# Reading a nanobody interface on an OmpR/PhoB-type protein, swap by swap

A phenylalanine sits on a strand of the target, its aromatic ring close to the aliphatic side chains of a neighboring helix. This site belongs to an OmpR/PhoB-type domain-containing protein from Actinomycetes, and the binder is a 120-residue nanobody. Every structure and binding effect here comes from computation, not from measurement.

Target sequence: MTADVKNRVKFVRWPAESEIREQCKVRGHLCLLVVEHGAPPPDQLSLYEDWVRPPIVQEDLQARVRQLAARAVLKSKPVLDPAGILYFKDSSVTLSLTQCEMLAPLVARYGQIIYRTELREILEHSGSSSSSNALDLHVMRLRRRLQVVGLAVRNVWGRGFVLEPL

Starting nanobody: QVQLQESGGGLVQPGGSLRLSCAASGSTSGILAMGWYRQAPGKQREQVATIYGDDFTYYADSVKGRFTISRDNAKNTVYLQMNSLKPEDTAVYYCNANGLLSPNPSGQSWGQGTQVTVSS

Predicted complex (target, then binder):
């Protein structure tokens, strides 16, 4: 997955679009409720929800979304946010653009094999060296960063790589 | 490292129309919102219209019903269609991108600005 696809924030008018709020809960999407003038703020927020009042102050948007992403970290699954911050359990680590691009499919298919050819194609499209040796170096560097949050990349001999708990 | 390039400004008569474009390039994956601000001489910069996420739009009261913001996700481009222009719309219009922008996740990016002048 690219760094922003799974973690996109849905902006929802509250209370007018309450049905969309429920859809976000079912799908596990991050949801920022924009509270209409005169309406009370929402209660019973899930881990995937926060709220603001318009007009949305630019610095507040950044702070709310960062905290929302941090609160939405599932203890059993890693989350990669649009800024390239990887969350797992109670830890986080910032990744380079290339590391985010490589990690996206590993997070999207957490616990499943990602084949070497897929990761090589990602390196080619990012403008990085895509030689067989370059892939192994990128995986080695990624593995060191992942240790910060308690994740490992296991080599499945002859096939590819699996993201799993350390 | 988000770069924004505006185009489409110019001189127009009252009641006329202009279409502004803003193309985003660079590290665009952290963008949460794109839109337009304007600054008239002697005044503070004000928000005009913004798209948050995929389809949540905001308009300043002064432009509602006259301006339409839209987005071409395939081209990372935002458009502002400005109809029924008034002399009060005269300003430099700046494109803005806001979000969790790498490598500065707390930052914003601004365009250079494009002049819109509404005069007979």
């Amino acid at each position: 997955m690219t760094a922003d696809v799974k973690n996109r924030v849905k902006f929802v008018r509250w209370p007018a679009e309450s049905e969309i709020r429920e859809q976000c809960k079912v799908r596990g999407h991050l949801c920022l409720l924009v509270v209409e003038h005169g309406a009370p703020p929402p209660d019973q927020l899930s881990l995937y929800e926060d709220w603001v009042r318009p007009p949305i102050v630019q610095e507040d948007l950044q702070a709310r979304v960062r905290q929302l992403a941090a609160r939405a970290v599932l203890k059993s699954k890693p989350v990669l946010d649009p800024a390239g911050i990887l969350y797992f359990k109670d830890s986080s680590v910032t990744l380079s653009l290339t590391q985010c691009e490589m990690l996206a499919p590993l997070v999207a298919r957490y616990g499943q094999i990602i084949y070497r050819t897929e990761l090589r194609e990602i390196l080619e499209h990012s403008g990085s060296s895509s030689s067989s040796n370059a892939l192994d170096l990128h995986v080695m560097r990624l593995r060191r960063r992942l240790q910060v949050v308690g994740l490992a990349v296991r080599n499945v001999w002859g096939r590819g790589f699996v993201l799993e708990p350390l | 490292q988000v770069q924004l390039q505006e185009s489409g400004g110019g001189l127009v008569q009252p009641g006329g129309s202009l279409r502004l474009s803003c193309a985003a390039s660079g590290s665009t994956s952290g963008i949460l919102a794109m839109g337009w601000y304007r600054q008239a001489p002697g005044k503070q910069r004000e928000q005009v219209a913004t798209i948050y996420g995929d389809d949540f739009t905001y308009y300043a009261d002064s432009v509602k019903g006259r301006f339409t913001i839209s987005r071409d996700n395939a081209k990372n481009t935002v458009y502002l269609q400005m109809n029924s222009l008034k002399p009060e719309d005269t300003a430099v219009y700046y494109c803005n991108a806001n979000g969790l922008l790498s490598p500065n996740p707390s930052g914003q990016s601004w365009g250079q600005g494009t002049q819109v002048t509404v005069s007979s």

Residues are numbered sequentially along each chain, not by an antibody scheme, and CDR1, CDR2 and CDR3 are the nanobody's binding loops. Each candidate is built from the running best, initially the starting nanobody, and compared with it.

## F56D and S106G

Do F56D and S106G make this binder stickier to the target?

Result: No, it is predicted to be far less sticky. In the starting design, Phe56 of CDR2 rests against the target's Phe11, Arg13 and Val34, while Ser106 of CDR3 hydrogen-bonds through its backbone to the target's Gln62. The candidate cannot be placed reliably. A small, charged aspartate is probably a poor substitute for the ring, though the glycine may share the blame.

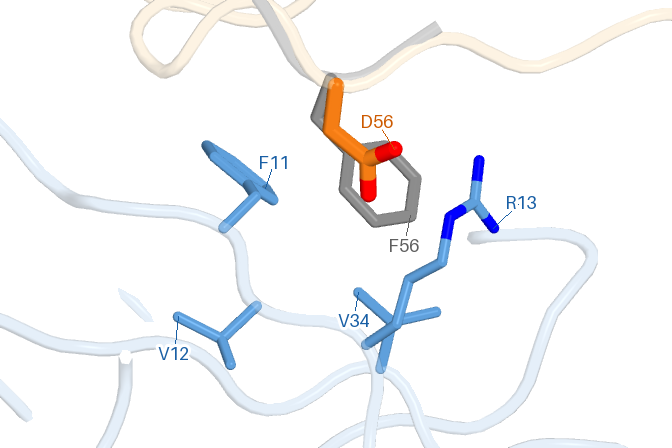
F56D, with the variant laid onto the earlier pose, shows the old side chain in gray, the new one in orange and the target's Phe11, Val12, Arg13 and Val34 in blue. Here and below, any dashes link polar atoms that lie close in one sampled model; the description keeps to bonds found in a majority of the models.

## Y52E and S102D

Do Y52E and S102D make this a weaker binder?

Result: Yes, a much weaker one in the prediction. Tyr52 of CDR2 lies on the target's Phe11, Ile56 and Leu61, whereas Ser102 of CDR3 has no lasting partner. No trustworthy pose emerges. Glutamate is the likelier culprit, since burying a charge against greasy residues is costly, but this pair does not isolate it.

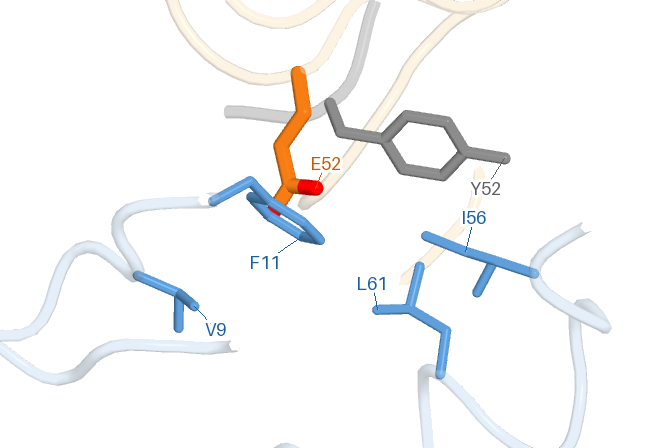
Y52E is laid onto the earlier pose beside the target's Val9, Phe11, Ile56 and Leu61.

## L32I, F56L, L100M and P105L

In which direction do L32I, F56L, L100M and P105L shift affinity?

Result: Downward; predicted affinity drops. Before the swaps, Leu32 of CDR1 meets the target's Leu61 and Val65, Phe56 covers the strand residues, and in CDR3 Leu100 leans on the target's Gln62 while Pro105 stays clear. Afterward the pose is uncertain. All the new residues are hydrophobic, so shape or loop conformation may matter as well as greasiness.

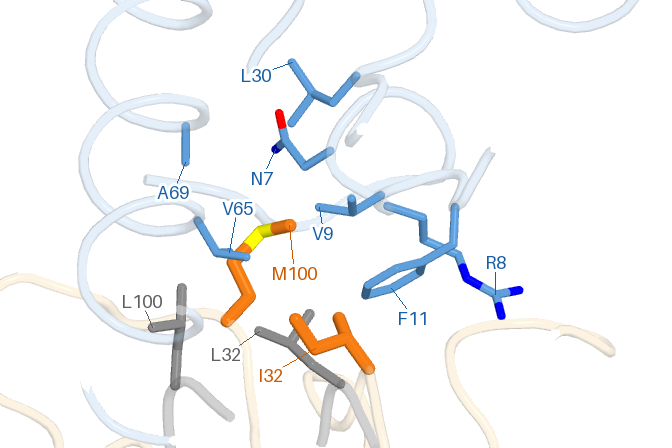
L100M and L32I appear with the target's Asn7, Arg8, Val9, Phe11, Leu30, Val65 and Ala69.

## D55G

Would replacing the running best with the D55G candidate improve our hit?

Result: No, it is a large predicted setback. Asp55 of CDR2 forms a salt bridge with the target's Lys10, and with glycine there the binder finds no dependable pose. This lone swap suggests that the charge pair helps hold the loop in place, although glycine's flexibility could also contribute.

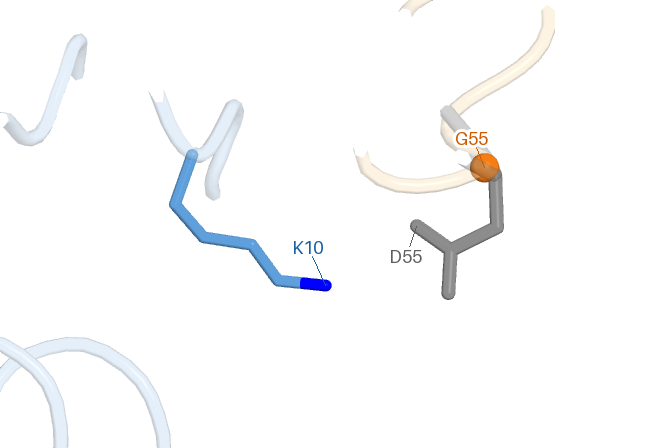
D55G is laid onto the earlier pose next to the target's Lys10.

## Q108E

In your opinion, does Q108E push affinity up or down?

Result: Neither direction, the prediction suggests. Gln108 of CDR3 sits against the target's Gln58 and hydrogen-bonds to it, and Glu108 does the same. The two side chains have similar shapes and both accept hydrogen bonds, which may be all this spot requires. Gln108 stays.

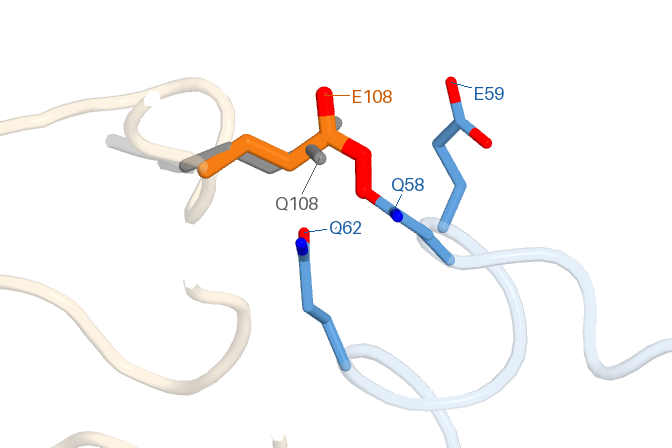
Q108E is shown with the target's Gln58, Glu59 and Gln62.

## Y52D

Up, down, or flat: binding after Y52D?

Result: Down, and steeply, in the model. The tyrosine's contacts with the target's Phe11, Ile56 and Leu61 give way to an unresolved pose. This time position 52 changes alone, so the loss belongs to it. The likely reason is that a short acid cannot cover a nonpolar patch as a ring does.

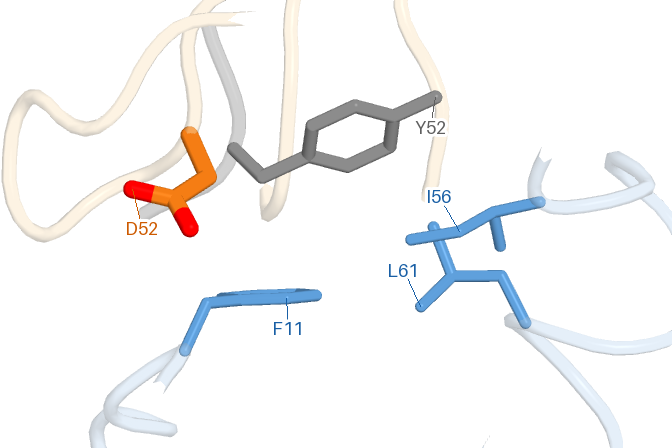
Y52D is laid onto the earlier pose among the target's Phe11, Ile56 and Leu61.

## L32I

Does L32I make this binder stickier to the target?

Result: Yes, it is predicted to be stickier. Ile32 meets the same target residues as leucine, Leu61 and Val65, but branches closer to the backbone and may seat the loops differently. In CDR3, Asn98 trades its hydrogen bond to the target's Gln62 for one to Gln58 and shifts against Leu61. The binder's Gly99 gains a backbone bond to Gln62, while Asn96 lets go of Gln58.

This candidate becomes the running best. The same swap appeared earlier in a losing group, so a group's outcome says little about each member.

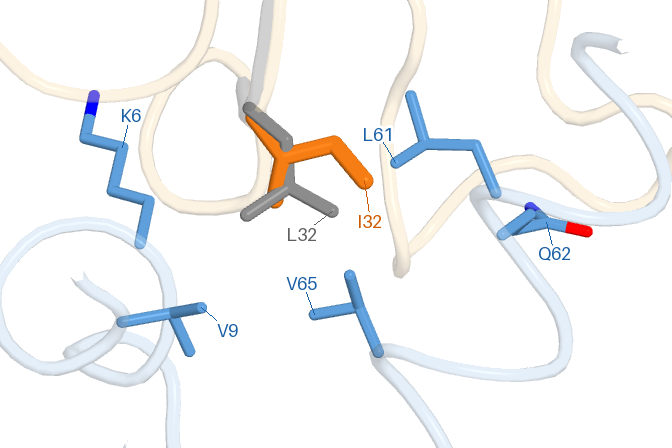
L32I is shown with the target's Lys6, Val9, Leu61, Gln62 and Val65.

## T57I and S106D

Do T57I and S106D make this a weaker binder?

Result: No, predicted binding is essentially unchanged. Thr57 of CDR2 has a backbone hydrogen bond to the target's Arg13, which Ile57 only grazes. Asp106 settles against the target's Glu59, where serine merely brushed the helix, and the binder's Ser102 loses a backbone bond to Arg66. These changes may be minor or may cancel, and neither swap is kept.

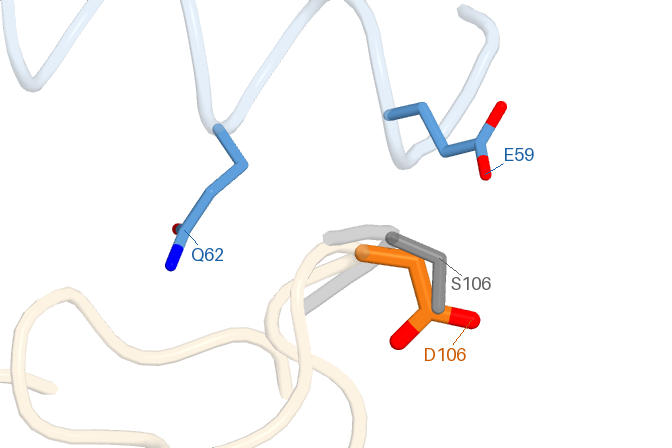
S106D is shown beside the target's Glu59 and Gln62.

## S29N, Y52E, G53S and F56Y

Which way do S29N, Y52E, G53S and F56Y shift affinity?

Result: Downward; affinity is predicted to fall sharply. The binder adopts a different pose. Glu52 leaves the hydrophobic patch to form salt bridges with the target's Lys10 and Arg27 and a hydrogen bond with His29, and Tyr56 also lies against Arg27. Positions 29 in CDR1 and 53 in CDR2 make only glancing contact, before and after. The new charge pairs apparently cannot repay the loss of the aromatic contacts around Phe11.

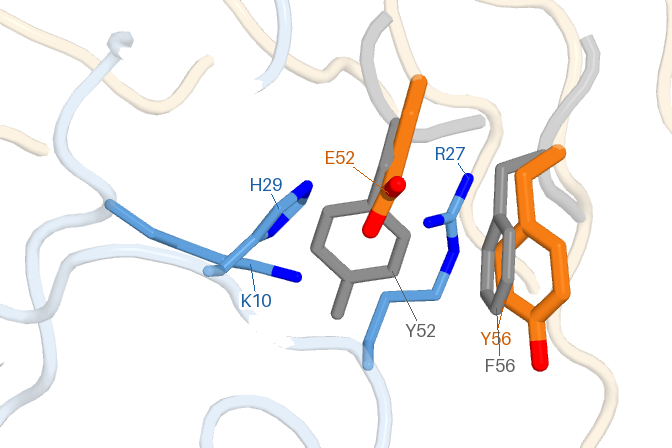
Y52E and F56Y appear with the target's Lys10, Arg27 and His29, with the old binder laid onto the new pose.

## T28I, I31L, I32K and S106R

Would trading the running best for the T28I, I31L, I32K and S106R candidate improve our hit?

Result: No, the model sees a major setback. In CDR1, Thr28 has a backbone bond to the target's Lys6, Ile31 skims that same lysine, and Ile32 rests on Leu61 and Val65. Ser106 is at the fringe. The candidate has no convincing pose. A charged Lys32 facing nonpolar residues is a plausible cause, though it is not tested alone.

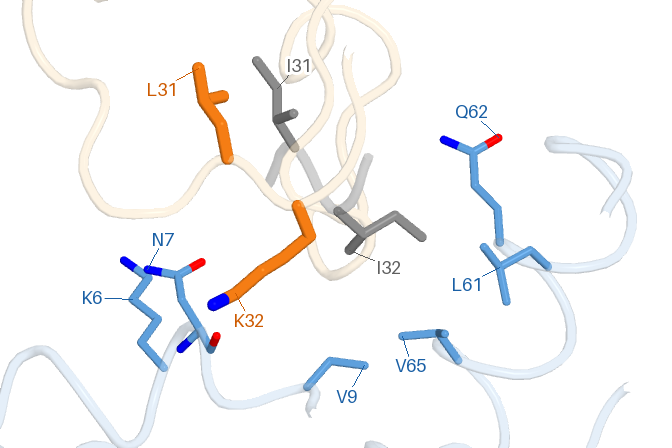
I32K and I31L are shown with the target's Lys6, Asn7, Val9, Leu61, Gln62 and Val65.

## D54E and G99D

What is your view: do D54E and G99D push affinity up or down?

Result: Up, by prediction. Asp54 of CDR2 has no regular partner, but Glu54 bonds backbone to backbone with the target's Lys6. Asp99 keeps glycine's backbone bond to Gln62. The binder's Ser29 gains a backbone bond with the target's Val5, and Ile32 extends its reach to Val5 and Phe11, while CDR3 gives up contacts with Leu61 and Arg66.

Neither acid forms a salt bridge, so the gain may come from a closer fit to the target's N-terminal segment. Both swaps are carried forward.

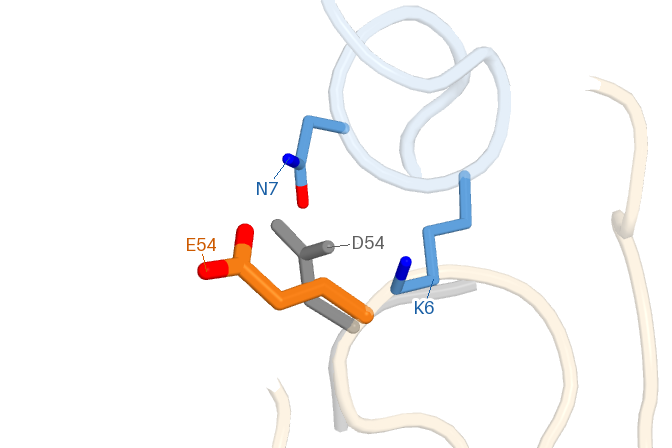
D54E is shown next to the target's Lys6 and Asn7.

## S29I, M34L, Y58V and N104S

Up, down, or flat: binding after S29I, M34L, Y58V and N104S?

Result: Up, as computed. Ile29 keeps serine's backbone bond with the target's Val5 and adds contact with Asp4. Positions 34 in CDR1 and 58 in CDR2 stay off the target, and Ser104 in CDR3 just brushes Gln62, where asparagine had no steady partner. These modest changes do not reveal which swap helps. All four enter the running best.

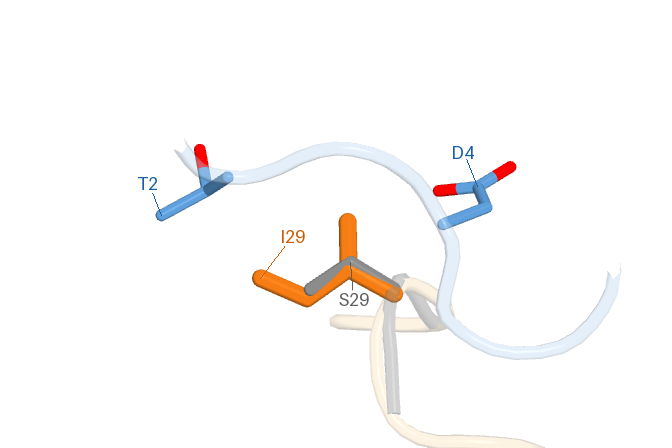
S29I is shown beside the target's Thr2 and Asp4.

## I29Y, I31F, I32L and Y52F

Do I29Y, I31F, I32L and Y52F make this binder stickier?

Result: No, it is expected to be much less sticky. Tyr29 loses the hold on the target's Asp4 and Val5, and Phe31 loses even a light touch. Leu32 keeps Leu61 and Val65 and adds Gln62, but no longer reaches Val5, Val9 or Phe11. The binder's Glu54 also releases Lys6. Phe52 preserves tyrosine's contacts, which points to the CDR1 swaps pulling away from the target's N-terminal segment.

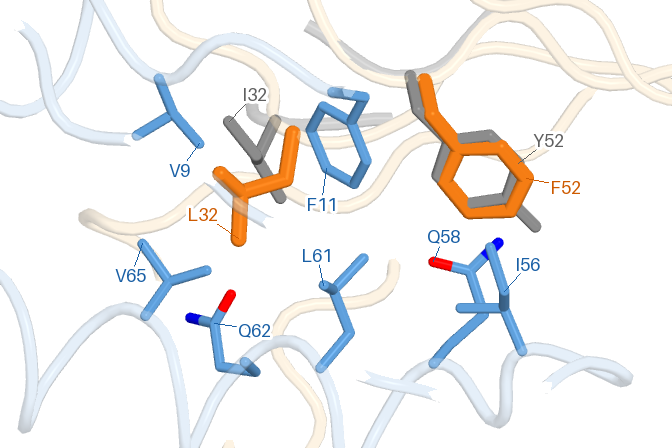
I32L and Y52F appear with the target's Val9, Phe11, Ile56, Gln58, Leu61, Gln62 and Val65.

## T57N and N98R

Do T57N and N98R make this a weaker binder?

Result: Yes, far weaker, according to the model. Thr57 bonds through its backbone to the target's Arg13, while Asn98 hydrogen-bonds to both the backbone and side chain of Gln58 and touches Leu61. The candidate's placement is unreliable. Since position 57 tolerated isoleucine earlier, suspicion falls on arginine, which may be too long for the space asparagine fills.

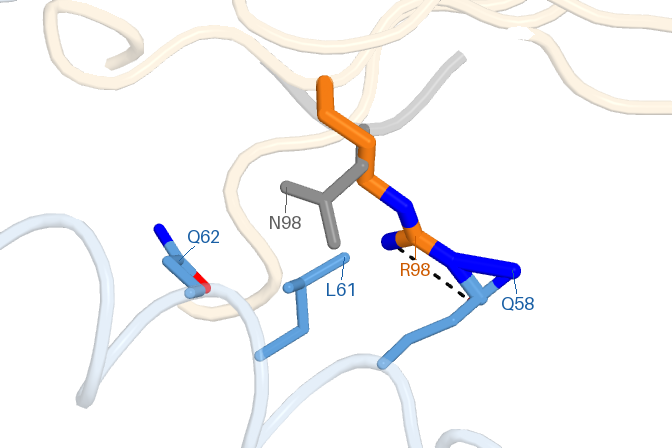
N98R is shown with the target's Gln58, Leu61 and Gln62.

## S106D

In which direction does S106D alone shift affinity?

Result: Neither direction; predicted affinity holds about level. Ser106 now lies against the target's Glu59, whereas Asp106 only skims Gln62. Losing that contact costs little, which suggests a peripheral position. Serine stays.

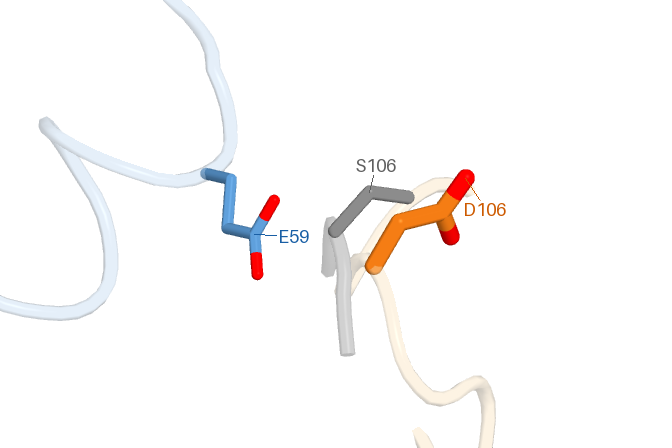
S106D is shown near the target's Glu59.

## S102Q

Would replacing the running best with the S102Q candidate improve our hit?

Result: No, it is predicted to be a lateral change. Ser102 hardly reaches the target's Arg66, while Gln102 makes a backbone hydrogen bond to it, and the binder's Asn98 gains contact with Gln62. A bond at the rim may do little more than replace one to water. The swap is not kept.

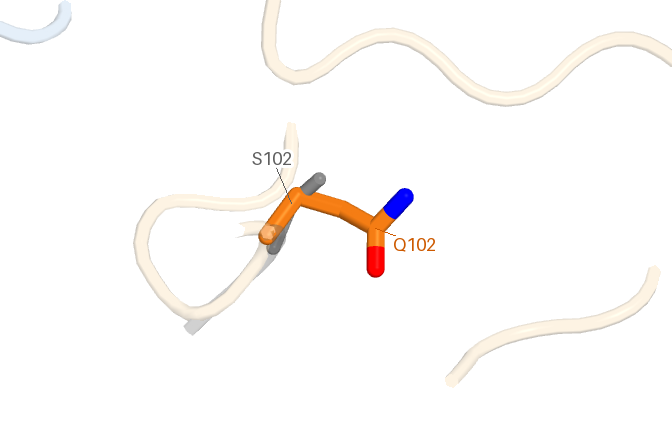
S102Q is shown with no target residue close enough to draw.

## I29S

Would you say I29S pushes affinity up or down?

Result: Neither, it seems from the prediction. Ser29 keeps both the contact with the target's Asp4 and the backbone bond with Val5. This suggests that the main chain does the work here, and that the earlier four-swap gain owes little to isoleucine. Ile29 nevertheless remains.

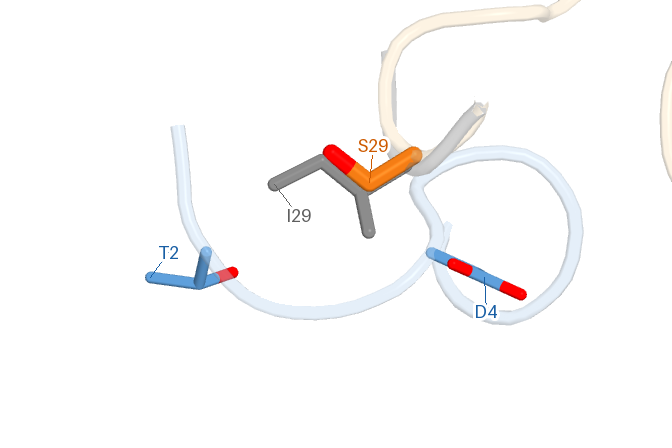
I29S is shown beside the target's Thr2 and Asp4.

## F56L and N98S

Up, down, or flat: binding after F56L and N98S?

Result: Down, by a large predicted margin. Leu56 touches the same target residues as the ring: Phe11, Val12, Arg13 and Val34. Ser98 hydrogen-bonds to Gln58 and Gln62 but loses asparagine's grip on the Gln58 backbone and on Leu61. CDR3 gains some contacts, while CDR1 slips off the target's Asp4 and Val5. The smaller side chains may let the binder shift, though neither can be blamed alone.

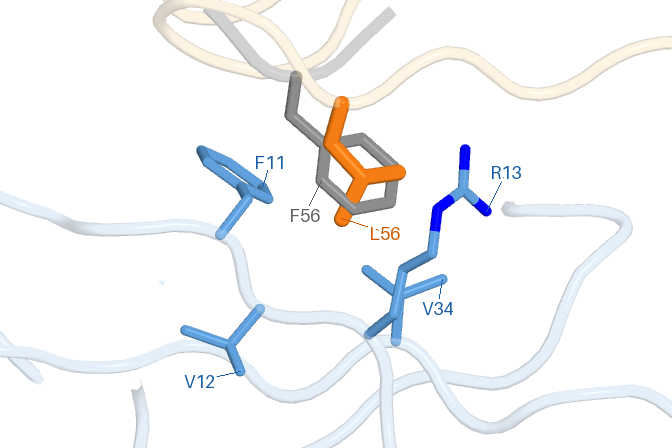
F56L is shown with the target's Phe11, Val12, Arg13 and Val34.

## The resulting design

The overall best carries S29I, L32I, M34L, D54E, Y58V, G99D and N104S. It is predicted to bind far better than the starting nanobody, with moderate confidence in the modelled interface.

Final sequence: QVQLQESGGGLVQPGGSLRLSCAASGSTIGIIALGWYRQAPGKQREQVATIYGEDFTVYADSVKGRFTISRDNAKNTVYLQMNSLKPEDTAVYYCNANDLLSPSPSGQSWGQGTQVTVSS

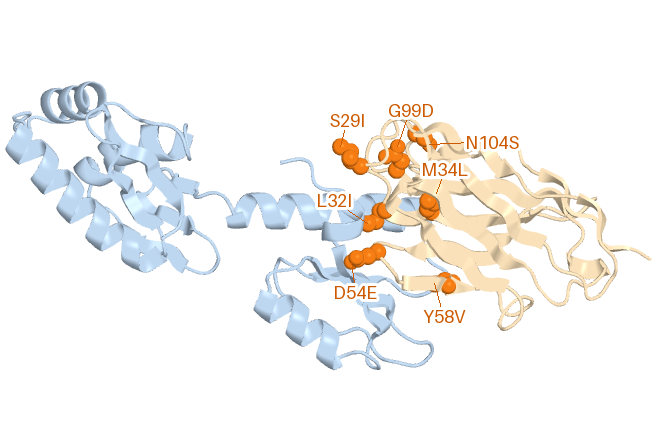
The whole final complex shows the target in pale blue, the binder in pale orange and the side chains that differ from the start as orange spheres.

## What this target wants

The predictions favor covering the target's Phe11 and its nonpolar neighbors. That means an aromatic ring at binder position 52, facing Ile56 and Leu61, and isoleucine at 32, spanning Val5 to Val65. They also favor keeping Phe56, although it is only ever changed alongside other residues.

Around that core, the favored polar contacts are Asp55 with the target's Lys10, compact Asn98 with Gln58, and backbone bonds from binder positions 29 and 54 to Val5 and Lys6. Glu54 and Asp99 are favored as a pair. Positions 29, 102, 106 and 108 accept modest changes with little predicted effect.

The predictions argue most clearly against an acid at 52 and glycine at 55. With less certainty, they also discourage a charge at 32 or 56, bulky rings at 29 and 31, and replacing Asn98 with a much longer or a shorter side chain.